Nanobody substitutions against ribosomal protein bL27

The target is large ribosomal subunit protein bL27: MAHKKAGGSKARQKSRVAGKRLGVKVGSGQKITTGSIIIRQRGRNIAPGPGARLGRDFTIFAAREGKVAFKTKLGKKYVSVS

The starting nanobody, numbered sequentially along its chain: QVQLAESGGGLVQPGGSLRLSCSASGGISGIDLMGWYRQAPGKQRELVASINSDRSGTTNYADSVKGRFTISRDNVEKRVYLEMNNLKPEDTAVYYCNAFKNLTHYWGQGTQVTVSS

Co-folded model of the target and the binder:
Amino acid sequence: MAHKKAGGSKARQKSRVAGKRLGVKVGSGQKITTGSIIIRQRGRNIAPGPGARLGRDFTIFAAREGKVAFKTKLGKKYVSVS
Amino acid sequence: QVQLAESGGGLVQPGGSLRLSCSASGGISGIDLMGWYRQAPGKQRELVASINSDRSGTTNYADSVKGRFTISRDNVEKRVYLEMNNLKPEDTAVYYCNAFKNLTHYWGQGTQVTVSS
Repeated sequence: MAHKKAGGSKARQKSRVAGKRLGVKVGSGQKITTGSIIIRQRGRNIAPGPGARLGRDFTIFAAREGKVAFKTKLGKKYVSVS
Repeated sequence: QVQLAESGGGLVQPGGSLRLSCSASGGISGIDLMGWYRQAPGKQRELVASINSDRSGTTNYADSVKGRFTISRDNVEKRVYLEMNNLKPEDTAVYYCNAFKNLTHYWGQGTQVTVSS
């Protein structure tokens, strides 16, 4: 327990990594380039659609240049880049 | 859930200025982005400007408004503003405030902006 001295800090979160804050990073209609991060998420809350790819940490990023669109189809939410 | 109220629209001459305001209330925790879209008759709704609700405050603008419009926010009250300068007839539209939360777009009722002599 060398790095855990949390006598007074009982709800301290340990998962924060610089530059890895969760959330949607770009909105519908925004132009982005290949490799741009669209969403950082913990699980598969939104799926990648055409022009987007899912990374192993569930980040969704652009696979091509284009405009971002968030869509719902058959109750399933996904994001595309066209 | 999220409720949005816009104000500041109106009639203005070409070259004029307007300032739109939007406040968010209700379930405002967890909003990822806020911004402005517009829709002219017979056209699709288009993004005008957006601002990330995180600490970065990253902004984005449609090419047609860059250098003329400025989006800003009040971090405390979940309020966004759109300063519109050098307005042109092609800026005529209903302007909608938007909040994006839980992968869902929430929309205000819209405010009319008309740029005409």

All structures and outcomes here are computed predictions, and none has been tested by experiment.

Candidate 1. N52D, in the binder's CDR2, is predicted to bind far more weakly than the starting design. N52 donates a hydrogen bond to the backbone of target K25, whereas the variant has no reliable pose. Aspartate adds a charge and cannot act as a donor, which may suit this spot poorly. The starting design remains the incumbent.

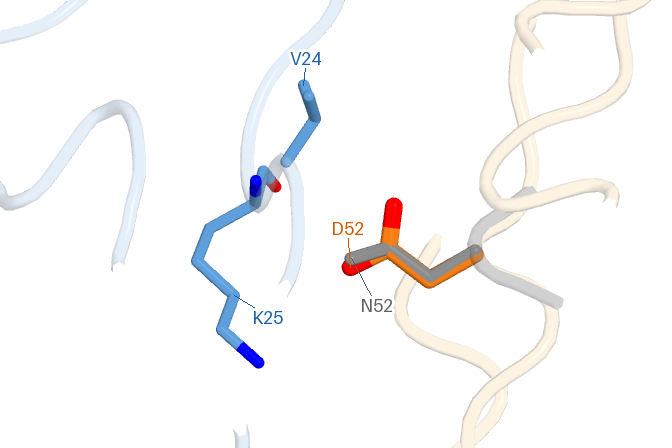
N52D laid onto the earlier pose, with the old side chain in gray, the new one in orange and target V24 and K25 in blue. Here and below, any dashes link polar atoms that lie close in one sampled model; only those that persist from model to model count as bonds in the text.

Candidate 2. With L103W in CDR3, predicted affinity rises sharply. The leucine rests against target N45, I46 and K77. Tryptophan reaches across target I39, I46, F70, K77, Y78 and V79, and hydrogen bonds to T72 and the K71 backbone. Its broad ring probably fills this largely hydrophobic patch better, outweighing a lost hydrogen bond between binder H105 and target S28. This candidate becomes the incumbent.

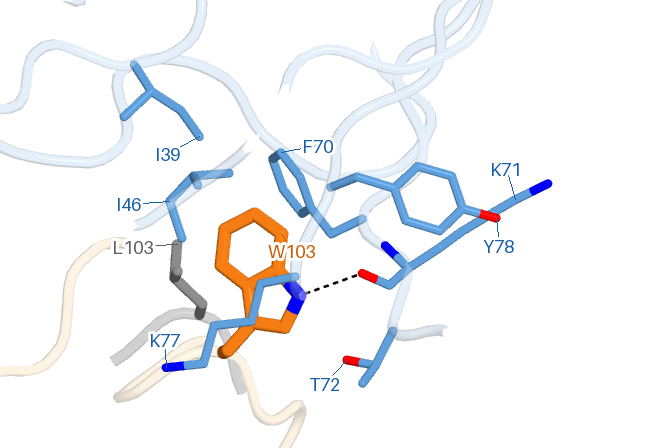
L103W among target I39, I46, F70, K71, T72, K77 and Y78.

Candidate 3. L33Y, in CDR1, gives a predicted gain. Leucine touches target V24 and V26, while tyrosine lies against V24, G27 and F70 and hydrogen bonds to the S28 backbone. Binder F100 gives up its contact with target V24. The tyrosine may help by combining packing with a polar anchor on the target's loop, and it joins W103 in the incumbent.

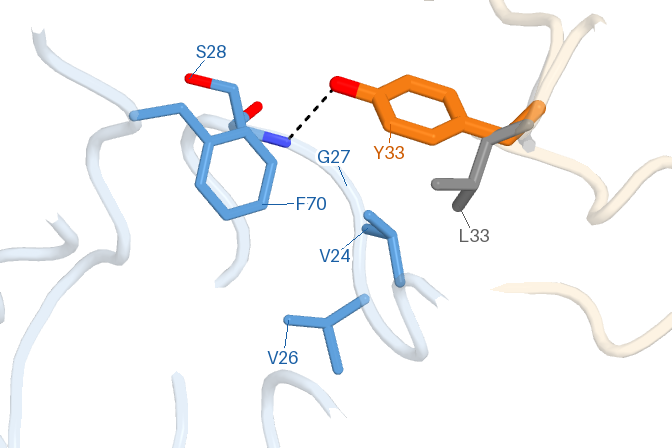
L33Y beside target V24, V26, G27, S28 and F70.

Candidate 4. Computed binding goes down steeply with W103T. The tryptophan spans the patch around target I39, I46 and F70, and the threonine variant cannot be placed with confidence. So short a side chain presumably leaves much of that surface uncovered. W103 stays.

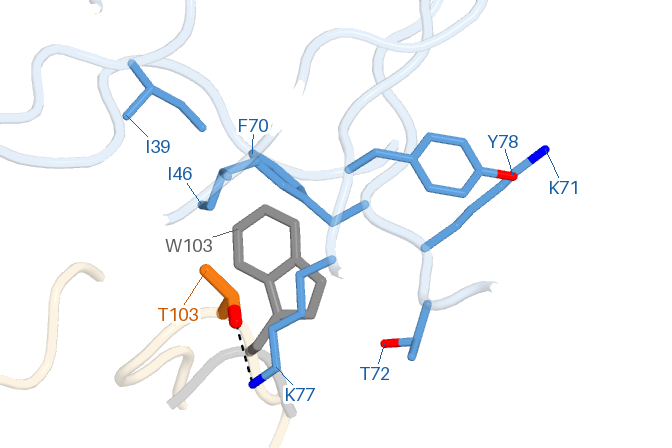
W103T with target I39, I46, F70, K71 and K77.

Candidate 5. Y33K brings a large predicted loss. Tyrosine packs against the target's loop and F70, but no dependable pose emerges with lysine. A positive charge may be unwelcome beside these nonpolar residues on an already lysine-rich target. The incumbent keeps Y33.

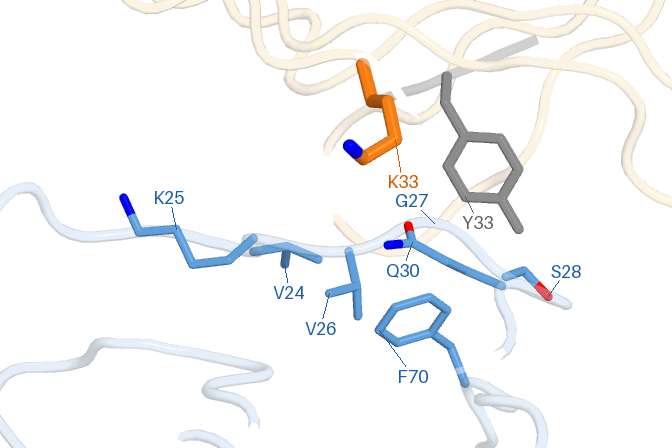
Y33K near the target's V24 to S28 loop, Q30 and F70.

Candidate 6. After W103F, the modelled interaction gets much weaker. Phenylalanine touches target I46, F70, K71 and K77, but misses I39, Y78 and V79 and cannot hydrogen bond to the K71 backbone. Binder F100 regains target V24 as binder Y33 loses target F70. An aromatic ring alone seems insufficient here, and tryptophan is retained.

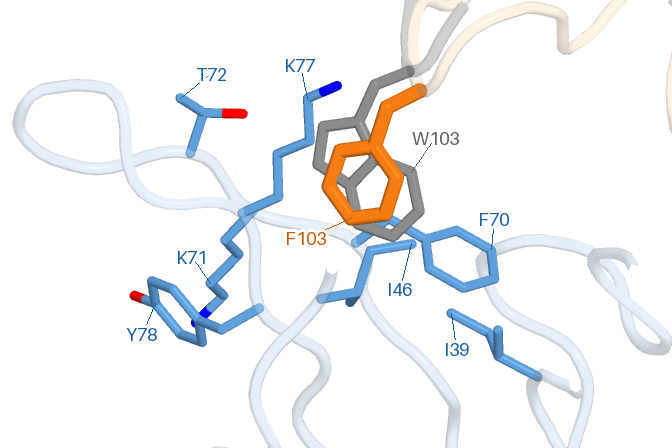
W103F against target I39, I46, F70, K71, K77 and Y78.

Candidate 7. F100Y, in CDR3, makes predicted affinity fall sharply. Binder F100 packs against target F70, and adding a hydroxyl leaves the binding pose uncertain. The site may lack room or a partner for a polar tip. The incumbent is unchanged.

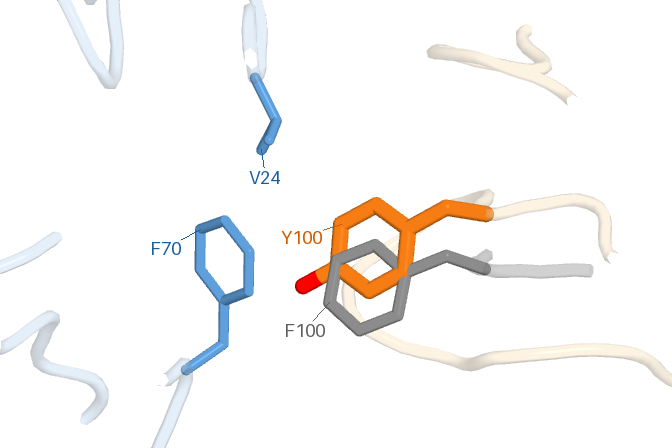
F100Y next to target V24 and F70.

Candidate 8. F100L is predicted to bind much more weakly. Leucine still touches target F70, but its neighbours rearrange. Binder Y33 loses target V24, and binder W103 picks it up while losing Y78 and the bond to the K71 backbone. New hydrogen bonds from binder N52 to the target's V24 backbone and from binder N102 to target K77 do not compensate. F100 stays, its shape perhaps helping to position the surrounding side chains.

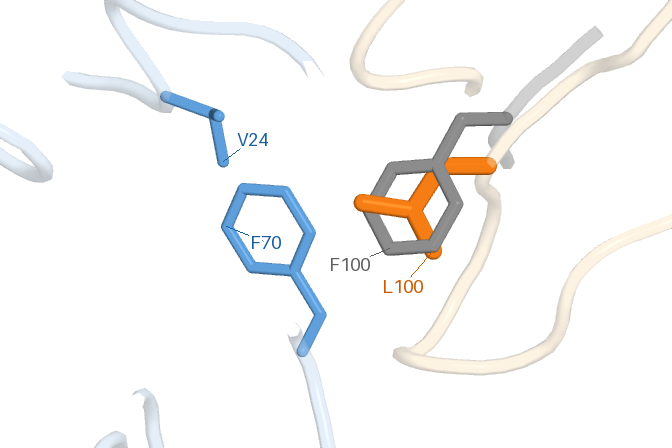
F100L alongside target V24 and F70.

Candidate 9. With Y33N, computed binding is about level. Asparagine gives up the packing on target V24, G27 and F70 and the bond to the S28 backbone, and hydrogen bonds to the V26 backbone instead. The contacts do not explain why this exchange costs so little. The incumbent retains tyrosine.

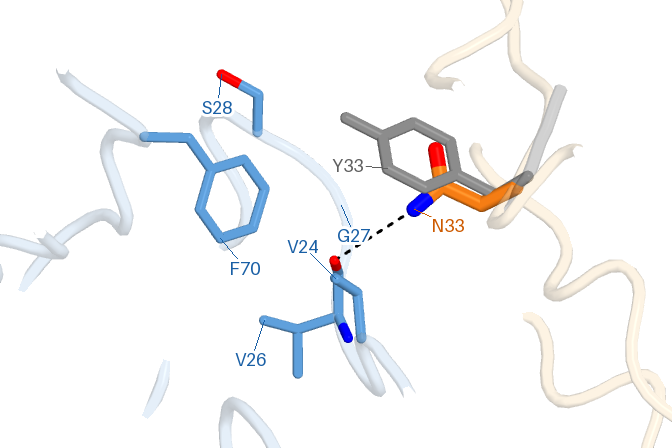
Y33N with target V24, V26, G27, S28 and F70.

Candidate 10. N52Y produces a large predicted loss. In the incumbent, N52 only grazes target V24 and K25. Tyrosine packs against target V26 and hydrogen bonds to Q30 and the G27 backbone, so the added contacts give no account of the loss. Its bulk may fit poorly so near the loop. N52 remains.

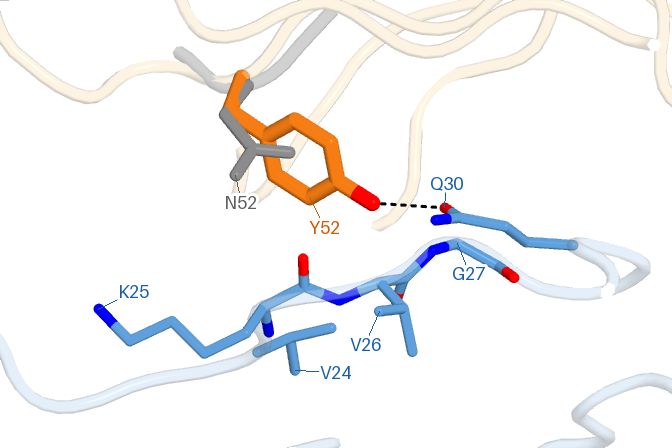
N52Y by target V24, K25, V26, G27 and Q30.

Candidate 11. The modelled interaction gets far weaker with Y33D. Aspartate touches target G27 and hydrogen bonds to both the backbone and side chain of S28, but leaves V24 and F70, and the pose shifts. Binder D32 loses target V24, binder L47 loses target Q30, and binder Y37 no longer bonds to the target's S28 backbone. The local bonds apparently cannot offset this wider disruption, and Y33 stays.

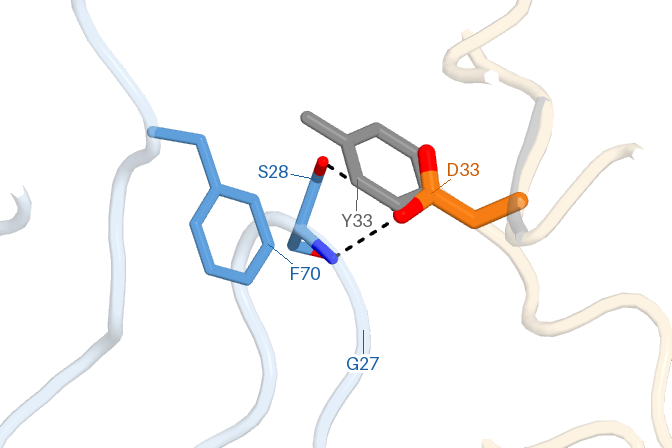
Y33D with target G27, S28 and F70, the old binder laid onto the new pose.

Candidate 12. For Y33F, predicted affinity falls a long way. Phenylalanine keeps the packing on target V24, G27 and F70 and also touches S28, but has no hydroxyl to bond to the S28 backbone. This suggests that a ring here needs its polar anchor, although the N33 variant manages with a different backbone bond and no ring. Tyrosine is kept.

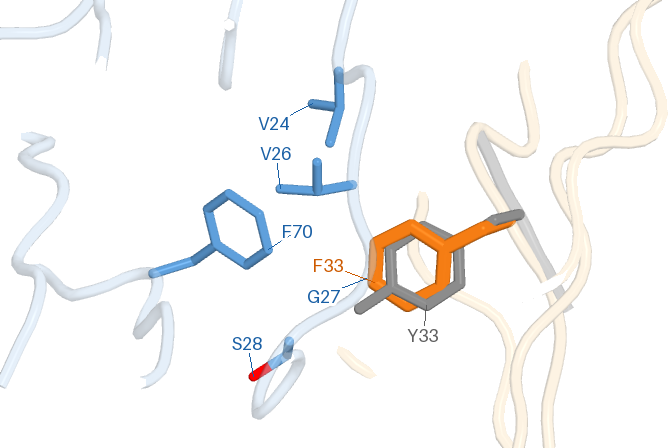
Y33F against target V24, V26, G27, S28 and F70.

Candidate 13. Y33Q sends computed binding far down. Like asparagine, glutamine trades the tyrosine's contacts for a hydrogen bond to the target's V26 backbone. Here, however, binder D63 also loses its salt bridge with target K31, binder D32 loses target V24, and binder W103 exchanges target V79 for V24. Binder N102 gains a bond to target K77. The longer amide may disturb the overall fit, and the incumbent stands.

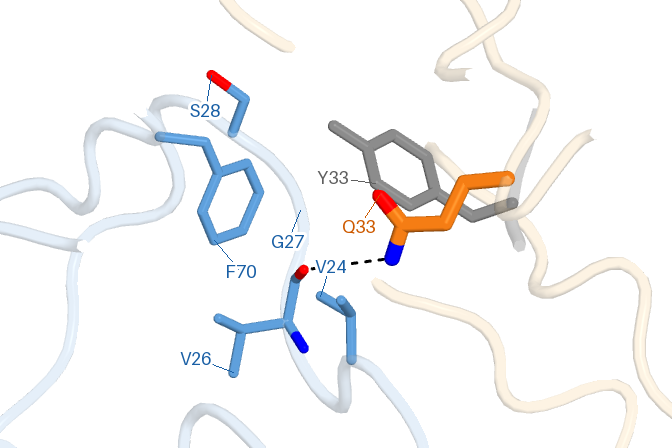
Y33Q near target V24, V26, G27, S28 and F70.

Candidate 14. W103H is predicted to bind far more weakly. Tryptophan's wide packing and its bond to the target's K71 backbone give way to an unresolved pose. Histidine can also donate a hydrogen bond, but its smaller, more polar ring probably covers the patch poorly. W103 is retained.

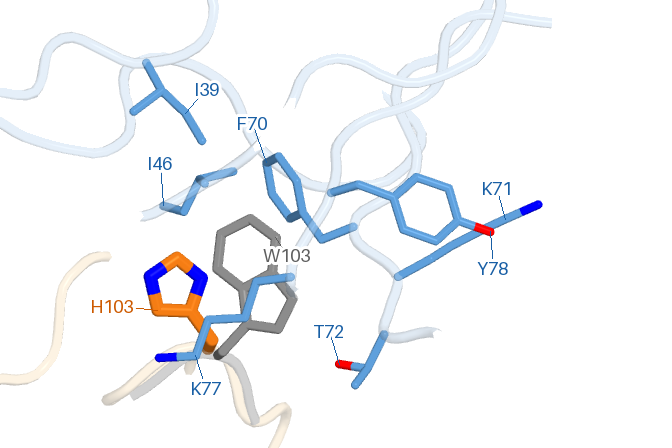
W103H laid onto the earlier pose, with target I39, I46, F70, K71 and K77.

Candidate 15. With W103Y comes a large predicted loss. No trustworthy pose replaces the tryptophan's contacts from target I39 to V79. Tyrosine offers both a ring and a donor, but presumably cannot match the breadth and geometry of the indole. The incumbent holds.

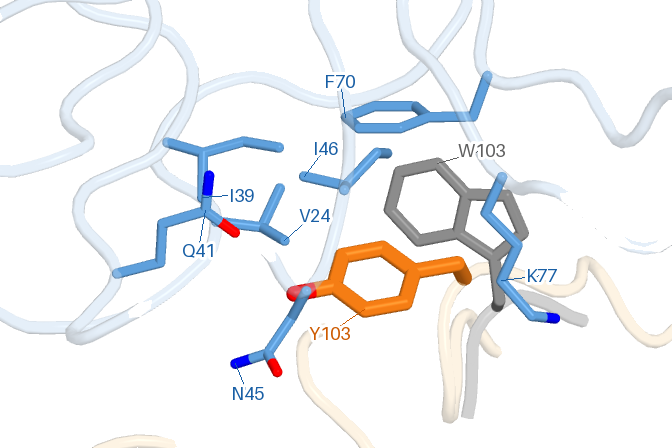
W103Y with target V24, I39, Q41, N45, I46, F70 and K77.

Candidate 16. Predicted affinity rises with N52S. Where asparagine only brushes target V24 and K25, serine hydrogen bonds to the V24 backbone. Binder S50 gains a bond to the target's G27 backbone, and binder D54 settles against target L22. Binder R55 swaps a like-charged neighbour, target R21, for another, K20, while binder W103 loses target Y78. A small, neutral donor may let CDR2 sit closer to the loop. The new incumbent carries Y33, S52 and W103.

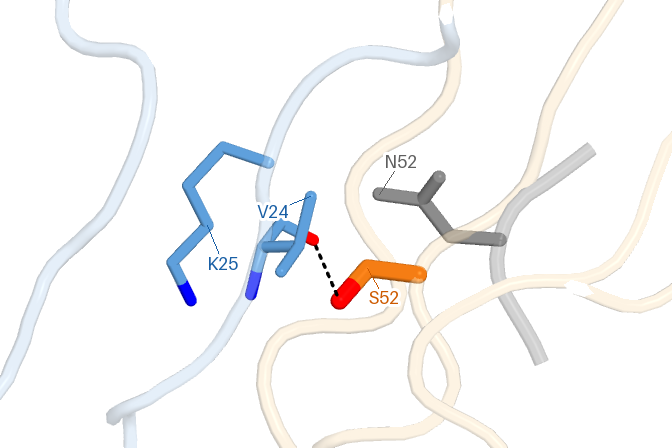
N52S beside target V24 and K25.

Candidate 17. Y33L, which restores the starting residue, leaves the modelled interaction essentially unchanged. Leucine lies along target V24, K25, V26 and G27, without tyrosine's contact with F70 or bond to the S28 backbone. Binder S50 loses its bond to the target's G27 backbone, and binder W103 its packing on target K71. Tyrosine's earlier advantage may therefore depend on its surroundings, which now include S52. Y33 stays.

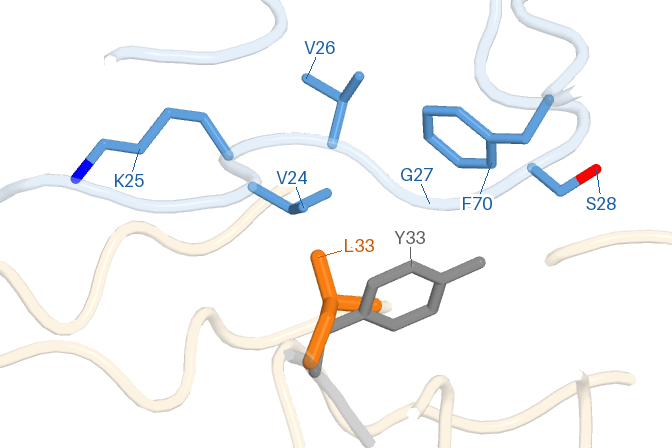
Y33L along the target's V24 to S28 loop and F70.

Candidate 18. W103D makes computed binding go down sharply. The incumbent's tryptophan covers target I39, I46, F70, K71, K77 and V79, while the aspartate variant yields no credible pose. Despite the nearby lysines, a short, charged side chain is probably a poor match for this nonpolar surface. Tryptophan remains.

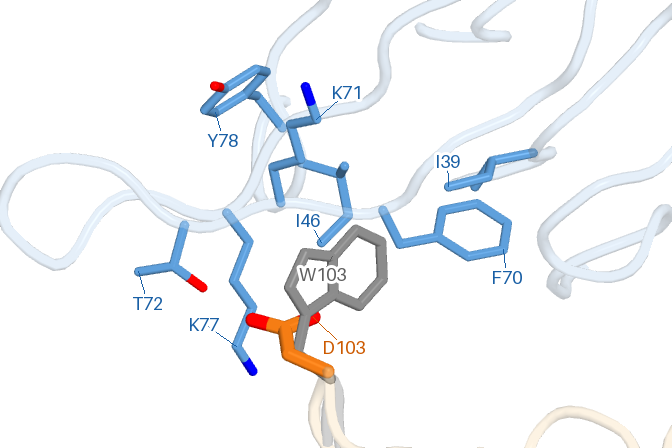
W103D laid onto the earlier pose, among target I39, I46, F70, K71 and K77.

Candidate 19. D54Y, in CDR2, is predicted to bind more weakly. Aspartate touches target L22 and forms a salt bridge with K25, whereas tyrosine only packs against G23. Binder S50 and S52 also lose their bonds to the target backbone. Binder R55 is no longer close to target K20, but that relief seems too small to repay the lost polar contacts. D54 is kept.

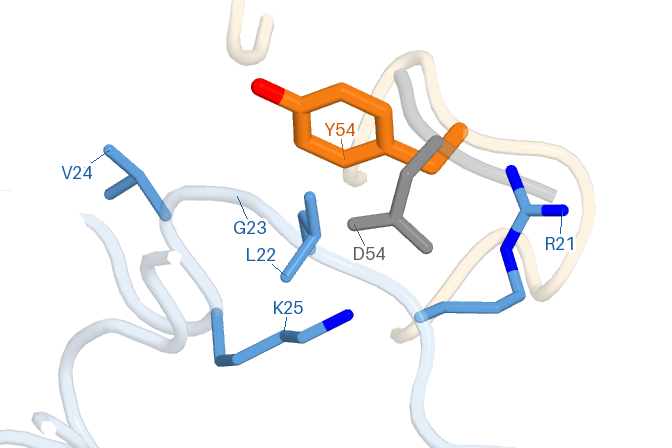
D54Y next to target R21, L22, G23, V24 and K25.

The best design is candidate 16, which combines L33Y, N52S and L103W. It has a confidently modelled interface and is predicted to bind far more tightly than the starting nanobody.

Its sequence is: QVQLAESGGGLVQPGGSLRLSCSASGGISGIDYMGWYRQAPGKQRELVASISSDRSGTTNYADSVKGRFTISRDNVEKRVYLEMNNLKPEDTAVYYCNAFKNWTHYWGQGTQVTVSS

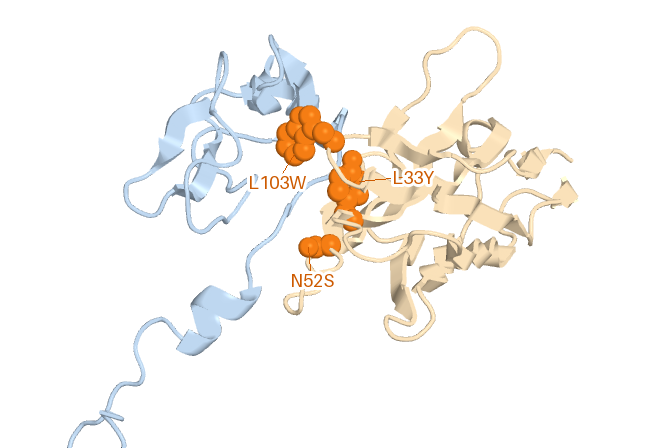
The final complex, with the target in pale blue, the binder in pale orange and the side chains that differ from the start as orange spheres.

The predictions favor a binder that covers the target's hydrophobic patch at I39, I46, F70 and V79 while hydrogen bonding to the backbone of its V24 to S28 loop. At the patch, the clearest preference is for tryptophan at binder position 103, with broad packing and a bond to the target's K71 backbone. Every alternative tried, including the other aromatics, is predicted to be much weaker. Binder position 100 favors phenylalanine against target F70 over either tyrosine or leucine.

Along the loop, the predictions favor a small, neutral donor such as serine at binder position 52, avoiding aspartate and bulky tyrosine. At binder position 54 they favor keeping the aspartate that pairs with target K25. Binder position 33 follows no simple rule: tyrosine is a supported choice, asparagine and leucine can match it in particular backgrounds, and lysine, aspartate, glutamine and phenylalanine all bring large predicted losses.

The binder's framework also contributes, with Y37 bonding to the target's S28 backbone, L47, N60 and Y61 meeting target Q30, and D63 pairing with target K31, though none of these positions is varied here. Across the interface, the predictions tend to disfavor substitutions that add a local contact while displacing those of their neighbours.